# Substitutions in a minibinder against THEM4

The starting design is a helical minibinder of 76 residues that lays its first two helices against the acyl-coenzyme A thioesterase THEM4 from Mycobacteroides.

Target sequence: MTGQFEVLPELEGGPGVIHGGVMAAIFDELQGVLGIVTQLVAVTAHLEVDYRKPIPVGATVDLACAVEGRVGRKLYTTASARIGDQLVASSQGIFVIIDPDAHYGEGAARTLGISP

Starting design: MSREEYIRRLRREFIRLQRALLRALASIYYTIIKNDTNDDPESERLRRALRERIRMFEEMLRSGDDDPALAYFFFQ

Predicted structure:
Amino acid sequence: MTGQFEVLPELEGGPGVIHGGVMAAIFDELQGVLGIVTQLVAVTAHLEVDYRKPIPVGATVDLACAVEGRVGRKLYTTASARIGDQLVASSQGIFVIIDPDAHYGEGAARTLGISP
Amino acid sequence: MSREEYIRRLRREFIRLQRALLRALASIYYTIIKNDTNDDPESERLRRALRERIRMFEEMLRSGDDDPALAYFFFQ
Repeated sequence: MTGQFEVLPELEGGPGVIHGGVMAAIFDELQGVLGIVTQLVAVTAHLEVDYRKPIPVGATVDLACAVEGRVGRKLYTTASARIGDQLVASSQGIFVIIDPDAHYGEGAARTLGISP
Repeated sequence: MSREEYIRRLRREFIRLQRALLRALASIYYTIIKNDTNDDPESERLRRALRERIRMFEEMLRSGDDDPALAYFFFQ
């Protein structure tokens, strides 16, 4: 699975480069989306991010991700970020398949929508 | 600068960050859909789900209010 985004100025962390936490959030979302392919609800149990090169504001970042394997309820995922052919960051994740009612409580989504 | 003014400034910057993150995620989803040309049922389910997420993000961005309740938690 491959996608891309442009680093908008608001995503800056250190001067002229993407915030490391923003990059982690993007990797978490990207790898979590792999759960949709399996029709399973999964939550992040572990996320590793390797920051290899600075990612400048204004860069176009190419993303790739995949499920590497499944052991019981755990999905093992990887992701990469490239600018052109250069690997600038990489990530590994463990996502746990859950029953959303058991994990968040019975009727979790409906309960949040009912009470302001 | 007063403490209240400083806190208001930080809140505005945080909302700007969240909105830019939503745009980046929408771009990612749009490009995933564009790049996935497979016709199998699994790929079609993925594209449908990602289109729905894009619609949700666009609705959140369209509010125009710098409302902290627009903060979206993608990390769960």

Binder helix 1 runs from target L8 and L11, past target F5 and L63, to the start of the target's N-terminal strand, making hydrogen bonds with target T2 and Q4. Helix 2 covers target V33, I36 and V37, while binder Y29 and R53 both engage target E29. All structures and outcomes here come from model predictions, so experiments could show something different.

## Step 1: R23H and I28Y

The change is R23H with I28Y, and the predicted hold on the target is far looser than in the starting design. Both sit in helix 1, where R23 rests against target L8, and I28 meets target F5 and L63 while sharing a backbone hydrogen bond with target Q4. The variant cannot be placed reliably. Tyrosine may be too bulky for the isoleucine's niche, but either substitution could be responsible. The starting design remains the running best.

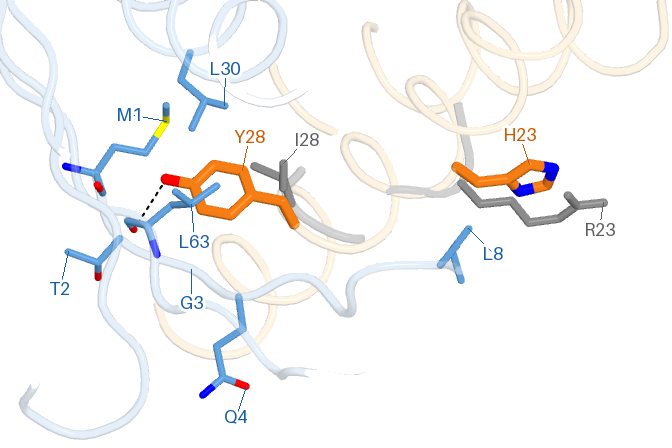
I28Y and R23H near target Q4, L8, L30 and L63, with old side chains gray, new ones orange and target residues blue. The close-ups each come from a single predicted structure, whose polar contacts are dashed; the text counts only contacts that most of the models share.

## Step 2: R23V and L46M

R23V with L46M leaves predicted binding essentially unchanged. Valine keeps the contact with target L8, suggesting that arginine's charge is dispensable there. In helix 2, methionine exchanges target I36 and V37 for target M1, one nonpolar partner standing in for others. Neither substitution is kept.

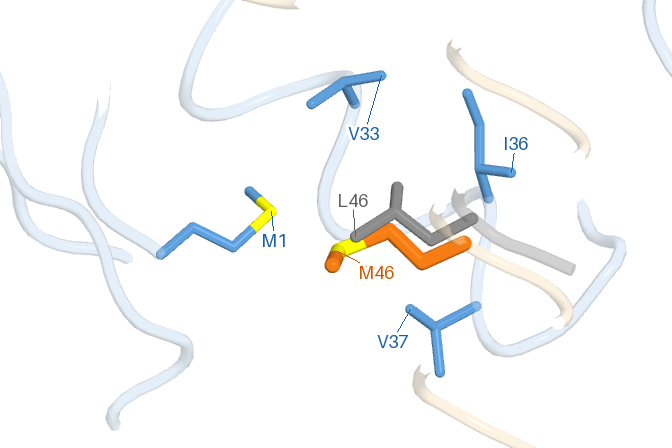
L46M with target M1, V33, I36 and V37.

## Step 3: A24Y and I32F

Under A24Y and I32F, computed binding is far worse. A24 sits against target F5; tyrosine also reaches target L8, E10 and L11 and hydrogen-bonds to the backbone of target E6 and L8. At position 32, phenylalanine adds target T2, G3, L30 and L63 to the existing M1 contact.

Other contacts shift, however: binder L17 and A20 lose target L11, and binder L21 moves from target I26 to A25. The large rings plausibly push helix 1 out of its seat, and the pair is dropped.

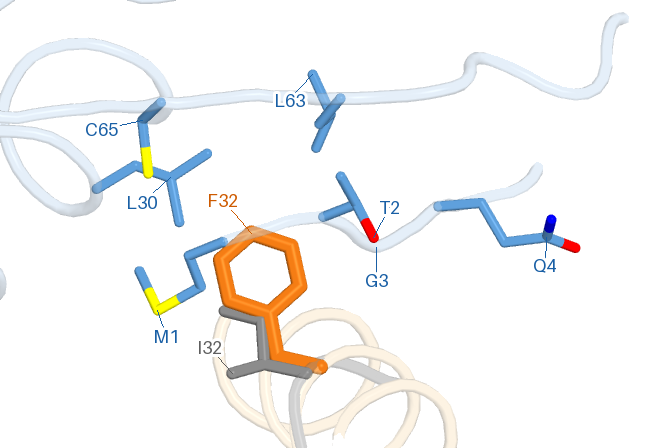
I32F among target M1, T2, G3, L30 and L63.

## Step 4: A24G and F75I

In the A24G and F75I variant, predicted recognition of the target is poorer. Glycine only grazes target F5, and isoleucine in the binder's tail loses F75's faint contact with target A25. Removing alanine's methyl group may cost both packing and helix stability, although the tail substitution could contribute. The running best stands.

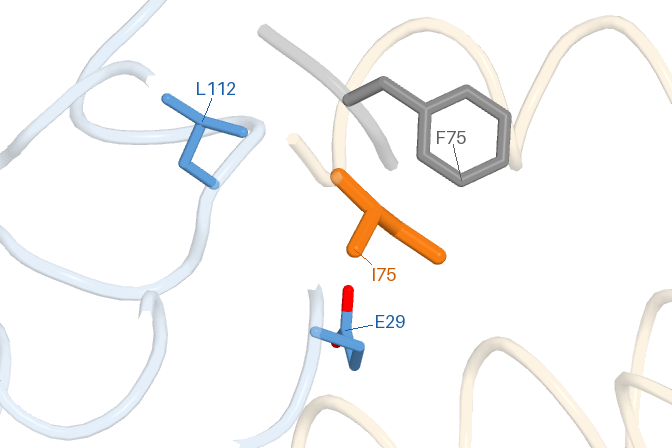
F75I with target E29 and L112, the old binder overlaid on the new pose.

## Step 5: I28G and I32L

With I28G and I32L, the modelled association seems to deteriorate sharply. Glycine removes the side chain that meets target F5 and L63, while leucine reshapes the one against target M1. No dependable pose emerges, so the new contacts are unknown. I28G is chemically the more drastic substitution and the likelier cause. Both are discarded.

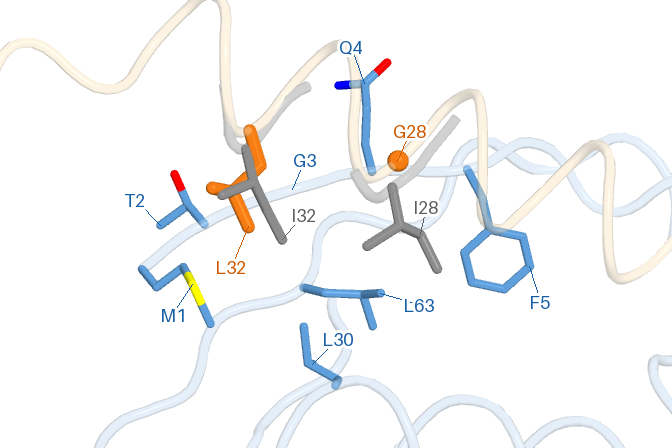
I28G and I32L near target M1, F5, L30 and L63, the variant overlaid on the earlier design's pose.

## Step 6: N35I and Q76R

The substitutions are N35I and Q76R, and their expected effect is a looser hold. N35, in helix 1, hydrogen-bonds to the backbone and side chain of target T2, which isoleucine merely brushes. The terminal residue trades glancing contacts with target V43 and Y104 for packing against target G32, and binder S27 loses target F5. The lost hydrogen bonds offer a reasonable, unproven explanation. Neither substitution is retained.

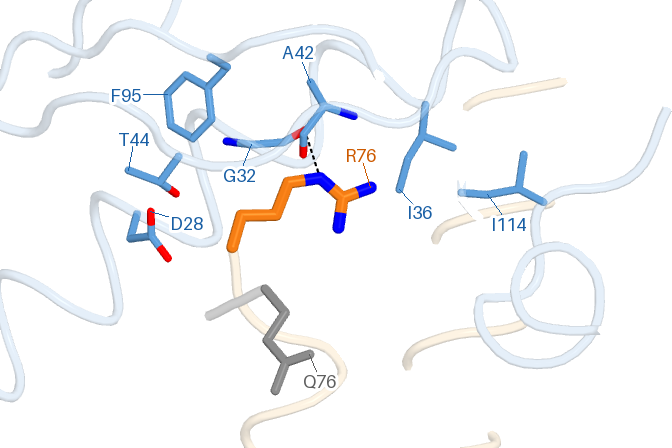
Q76R near target D28, G32, I36 and F95.

## Step 7: E13R and L17R

E13R with L17R strengthens predicted binding. Position 13 of helix 1, previously without a stable partner, now lightly touches target E12. Position 17 moves from target L11 to V22, and binder A20 loses target E10. The added positive charge may suit the acidic target loop carrying E10 and E12, though no salt bridge appears and neither arginine can be credited alone. Both enter the running best.

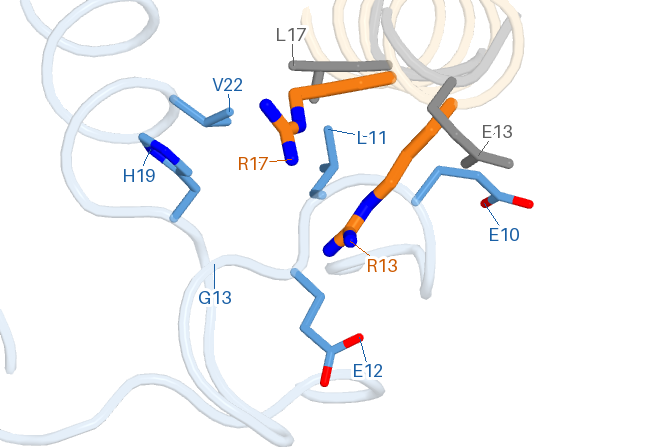
L17R and E13R with target E10, L11, E12 and V22.

## Step 8: L46F and R53E

Under L46F and R53E, computed binding is about equal to that of the new running best. Position 46 switches from target I36 to M1 and V37, and binder A49 also loses target I36. R53E replaces a salt bridge to target E29 with a nearby like charge. That would ordinarily be unfavorable, and the contacts do not explain why it is tolerated. The pair is not adopted.

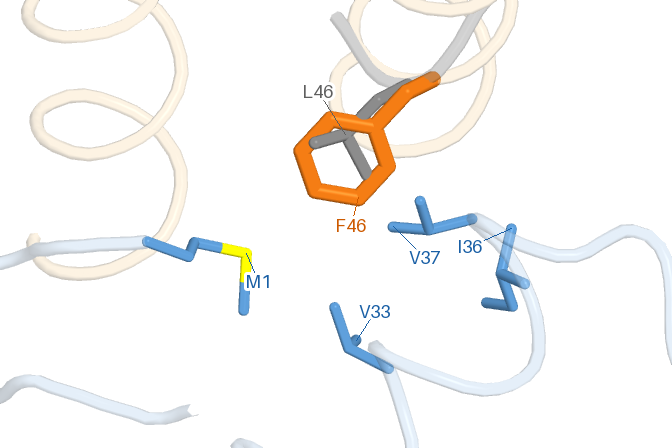
L46F with target M1, V33, I36 and V37.

## Step 9: I32T and A49V

In the I32T and A49V variant, predicted recognition is better. Threonine keeps the contact with target M1, adds target T2 and hydrogen-bonds to its backbone. Valine extends the reach of position 49 from target I36 to V37 as well. Binder I28 gains packing against target G3, Q4 and L30, while binder A20 and R23 lose target L8 and binder T31 loses target G3.

A small polar residue plausibly suits the strand's exposed backbone, and a larger nonpolar one the hydrophobic helix face. Their shares cannot be separated, and both join the running best.

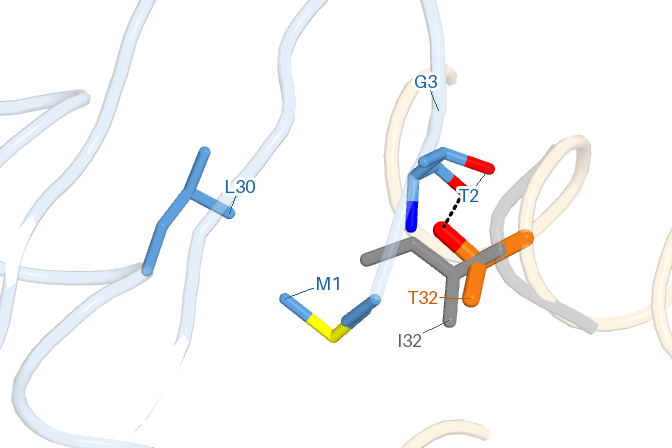
I32T with target M1, T2, G3 and L30.

## Step 10: Y29H and Q76N

With Y29H and Q76N, the predicted association seems to deteriorate. Y29, in helix 1, lies against target M1, E29, L30 and V33. Histidine preserves the hydrogen bond and packing with target E29 but loses the rest, and binder I28 gives up packing with target Q4 and L30 while gaining I26. The shortened terminal residue loses its light contacts too. Tyrosine's broad nonpolar coverage probably matters beyond its hydrogen bond. The pair is rejected.

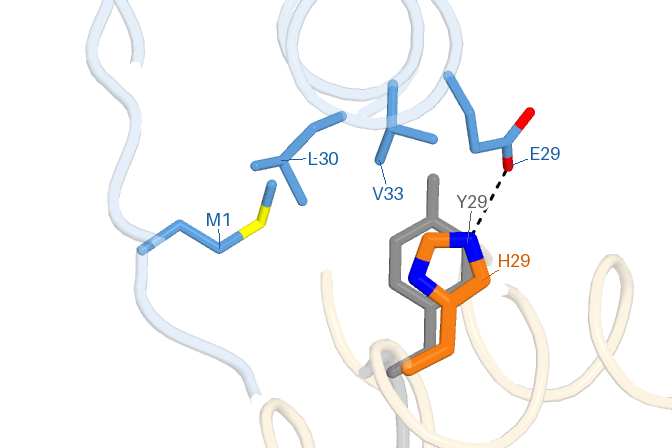
Y29H with target M1, E29, L30 and V33.

## Step 11: D39N and L70I

The change is D39N with L70I, and the computed hold is neither tighter nor looser. Position 39 lies in a binder loop and position 70 in helix 3. Neither engages the target consistently before or after, which fits the outcome. The running best stays as it is.

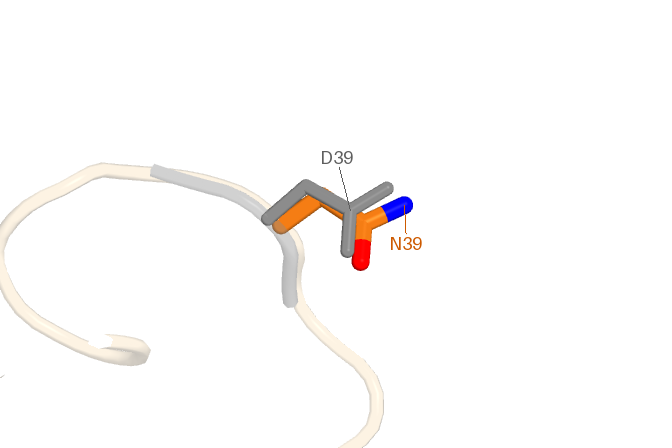
D39N, with no target residue near enough to draw.

## Step 12: F75N and Q76N

F75N with Q76N leaves modelled binding about the same. Position 75 loses its marginal contact with target A25. Q76 skims a broad target patch including D28, E29, G32 and F95, of which asparagine retains only E29. These tail contacts appear to contribute little, which points to Y29H as the likelier cause of the loss in step 10. Neither asparagine is kept.

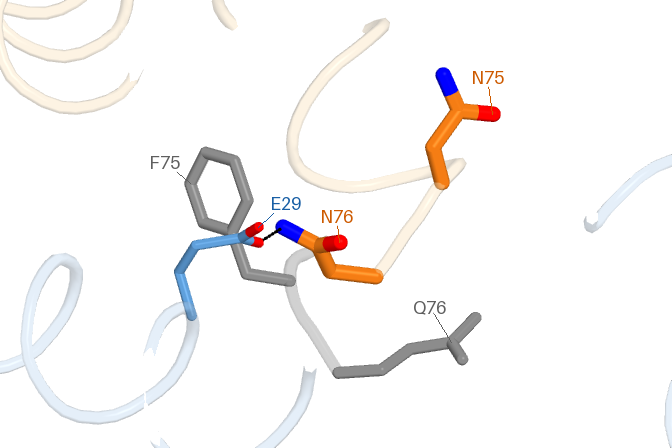
Q76N and F75N near target E29, the old binder overlaid on the new pose.

## Step 13: L25Y and L46Q

Under L25Y and L46Q, predicted binding is largely unaffected. In helix 1, tyrosine keeps leucine's contacts with target I26 and E29 and adds a hydrogen bond to the backbone of target A25. Glutamine still meets target V37. Binder I28 loses its packing with target G3, Q4 and L30, so gains and losses may cancel. The pair is set aside.

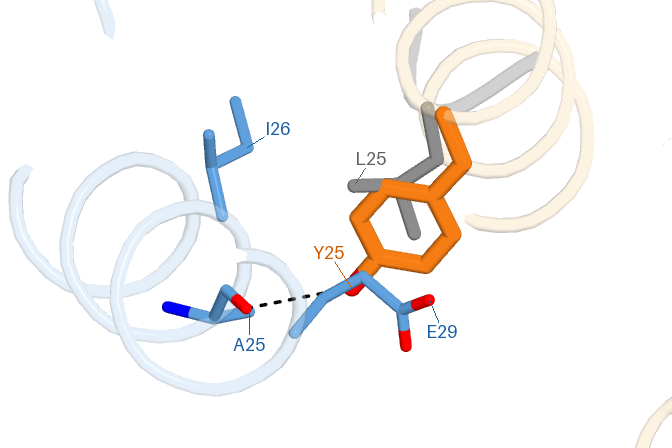
L25Y with target A25, I26 and E29.

## Step 14: R16G and A24W

In the R16G and A24W variant, computed recognition is far poorer. Beforehand, R16 only brushes target E10 and A24 fits against target F5; afterward, the binder has no reliable placement. Tryptophan probably overfills the space, consistent with step 3, though glycine could also destabilize helix 1. Both are discarded.

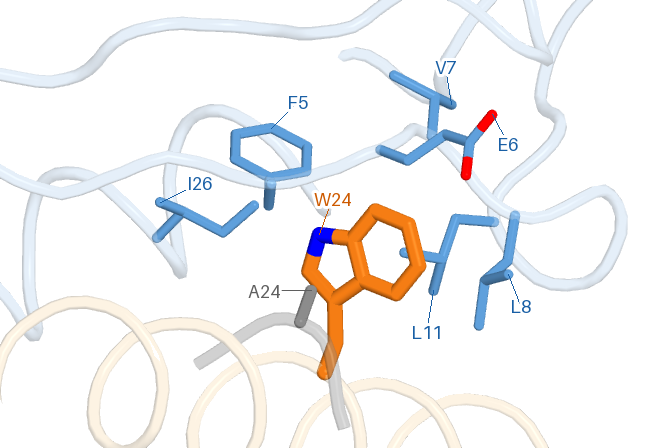
A24W near target F5, L8, L11 and I26.

## Step 15: L46F and Q76M

With L46F and Q76M, the predicted association seems to hold. Position 46 moves from target V37 to M1 and V33, while binder V49 loses target V37 and binder L50 loses target M1. This looks like a redistribution of nonpolar packing along helix 2. The terminal methionine leaves glutamine's patch and just reaches target L112. Neither is carried forward.

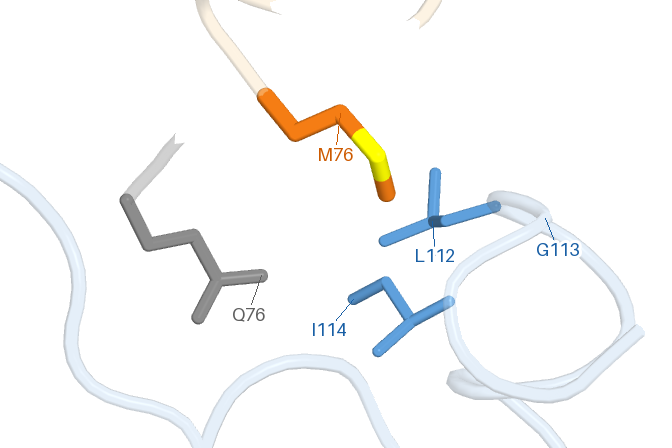
Q76M with target L112, G113 and I114, the old binder overlaid on the new pose.

## Step 16: R13Y and F74H

The substitutions are R13Y and F74H, and the expected hold is much the same. In the running best, neither position has a lasting target contact. Tyrosine grazes target E12, histidine remains unengaged, and binder A20 regains target L8. A positive charge at position 13 therefore seems unnecessary in this background. The running best is unchanged.

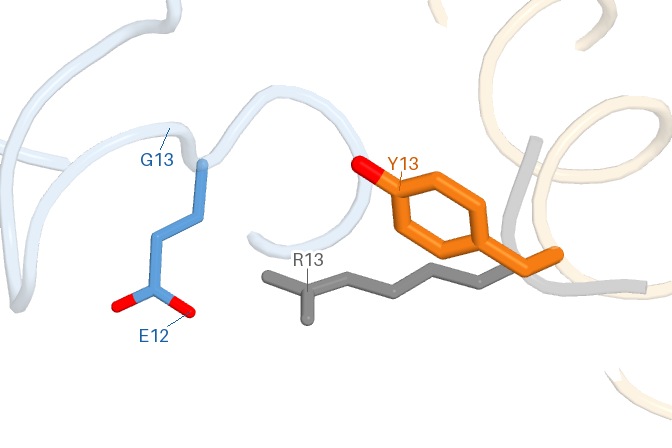
R13Y beside target E12 and G13.

## Step 17: R45E and F75N

R45E with F75N leaves predicted binding roughly unchanged. R45, in helix 2, lies against target V37 and Q39 and hydrogen-bonds to the former's backbone. Glutamate keeps the V37 packing and bonds to target Q39 instead, perhaps an even exchange. Position 75 again loses its faint touch on target A25. The pair is not kept.

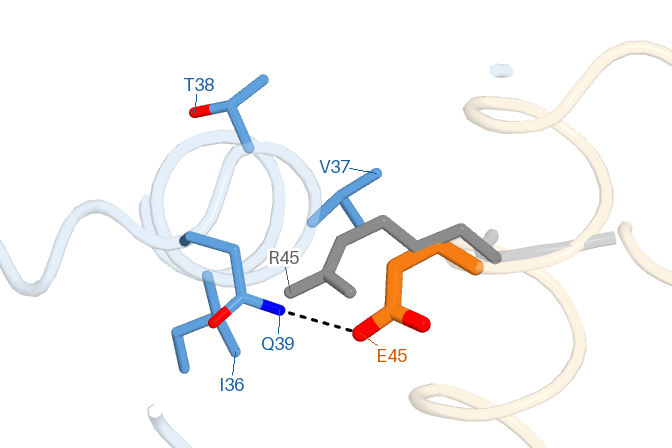
R45E with target I36, V37, T38 and Q39.

## Step 18: R45L and Q76Y

Under R45L and Q76Y, computed binding is essentially unaffected. Leucine retains target V37 and Q39 without arginine's hydrogen bond, suggesting that the bond is dispensable. Tyrosine replaces glutamine's light contacts with packing against target E29, G32, V33 and I36, yet no net benefit follows. Neither is adopted.

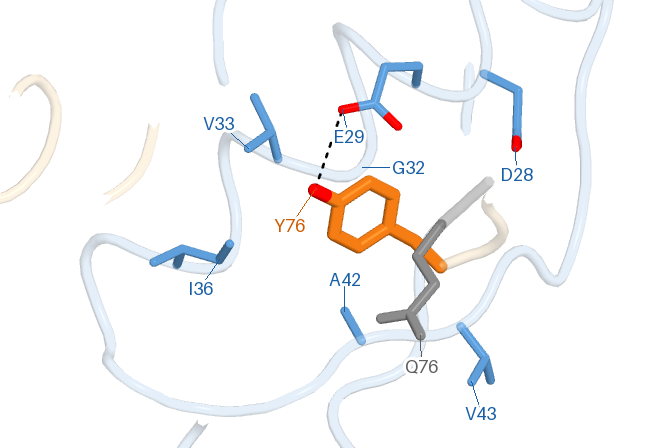
Q76Y with target E29, G32, V33 and I36.

## The design with E13R, L17R, I32T and A49V

The best design overall is the one from step 9. It is predicted to bind far better than the starting design, and its interface is modelled with confidence.

Final sequence: MSREEYIRRLRRRFIRRQRALLRALASIYYTTIKNDTNDDPESERLRRVLRERIRMFEEMLRSGDDDPALAYFFFQ

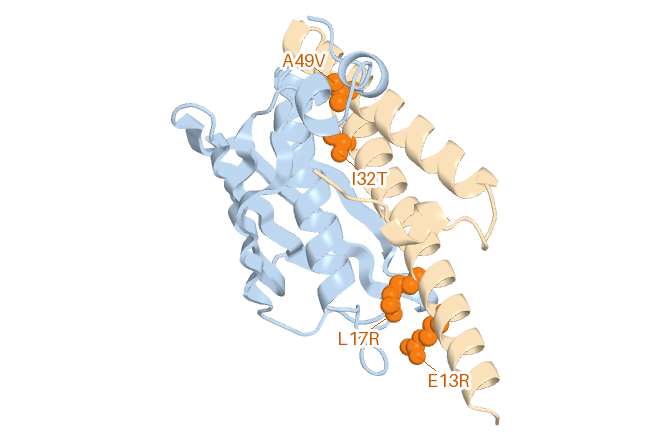
The final complex, with the target pale blue, the binder pale orange and the side chains that differ from the start as orange spheres.

The predictions favor a helix 1 fitted closely to the target's N-terminal strand and neighboring helix. Its core appears to be binder A24, small enough to sit against target F5; I28, a branched hydrophobe among target F5, L30 and L63; and Y29, an aromatic that bonds to target E29 while covering its nonpolar neighbors. Binder L21 and L25 add packing against target I26, and the small polar S27, T31 and T32 bond to the strand's backbone.

Because substitutions come in pairs, individual preferences are inferences. T32 is favored together with V49 against target I36 and V37. The arginines at binder positions 13 and 17 are likewise favored as a pair near the acidic loop, though position 13 also accepts tyrosine. Binder positions 45 and 46 tolerate varied side chains, and no variant with an altered tail brings a gain.

The predictions argue against glycine or large aromatics at binder positions 24 and 28, and against shrinking Y29 to histidine. They favor side chains sized to keep helix 1 seated, even where a bulkier one would touch more of the target.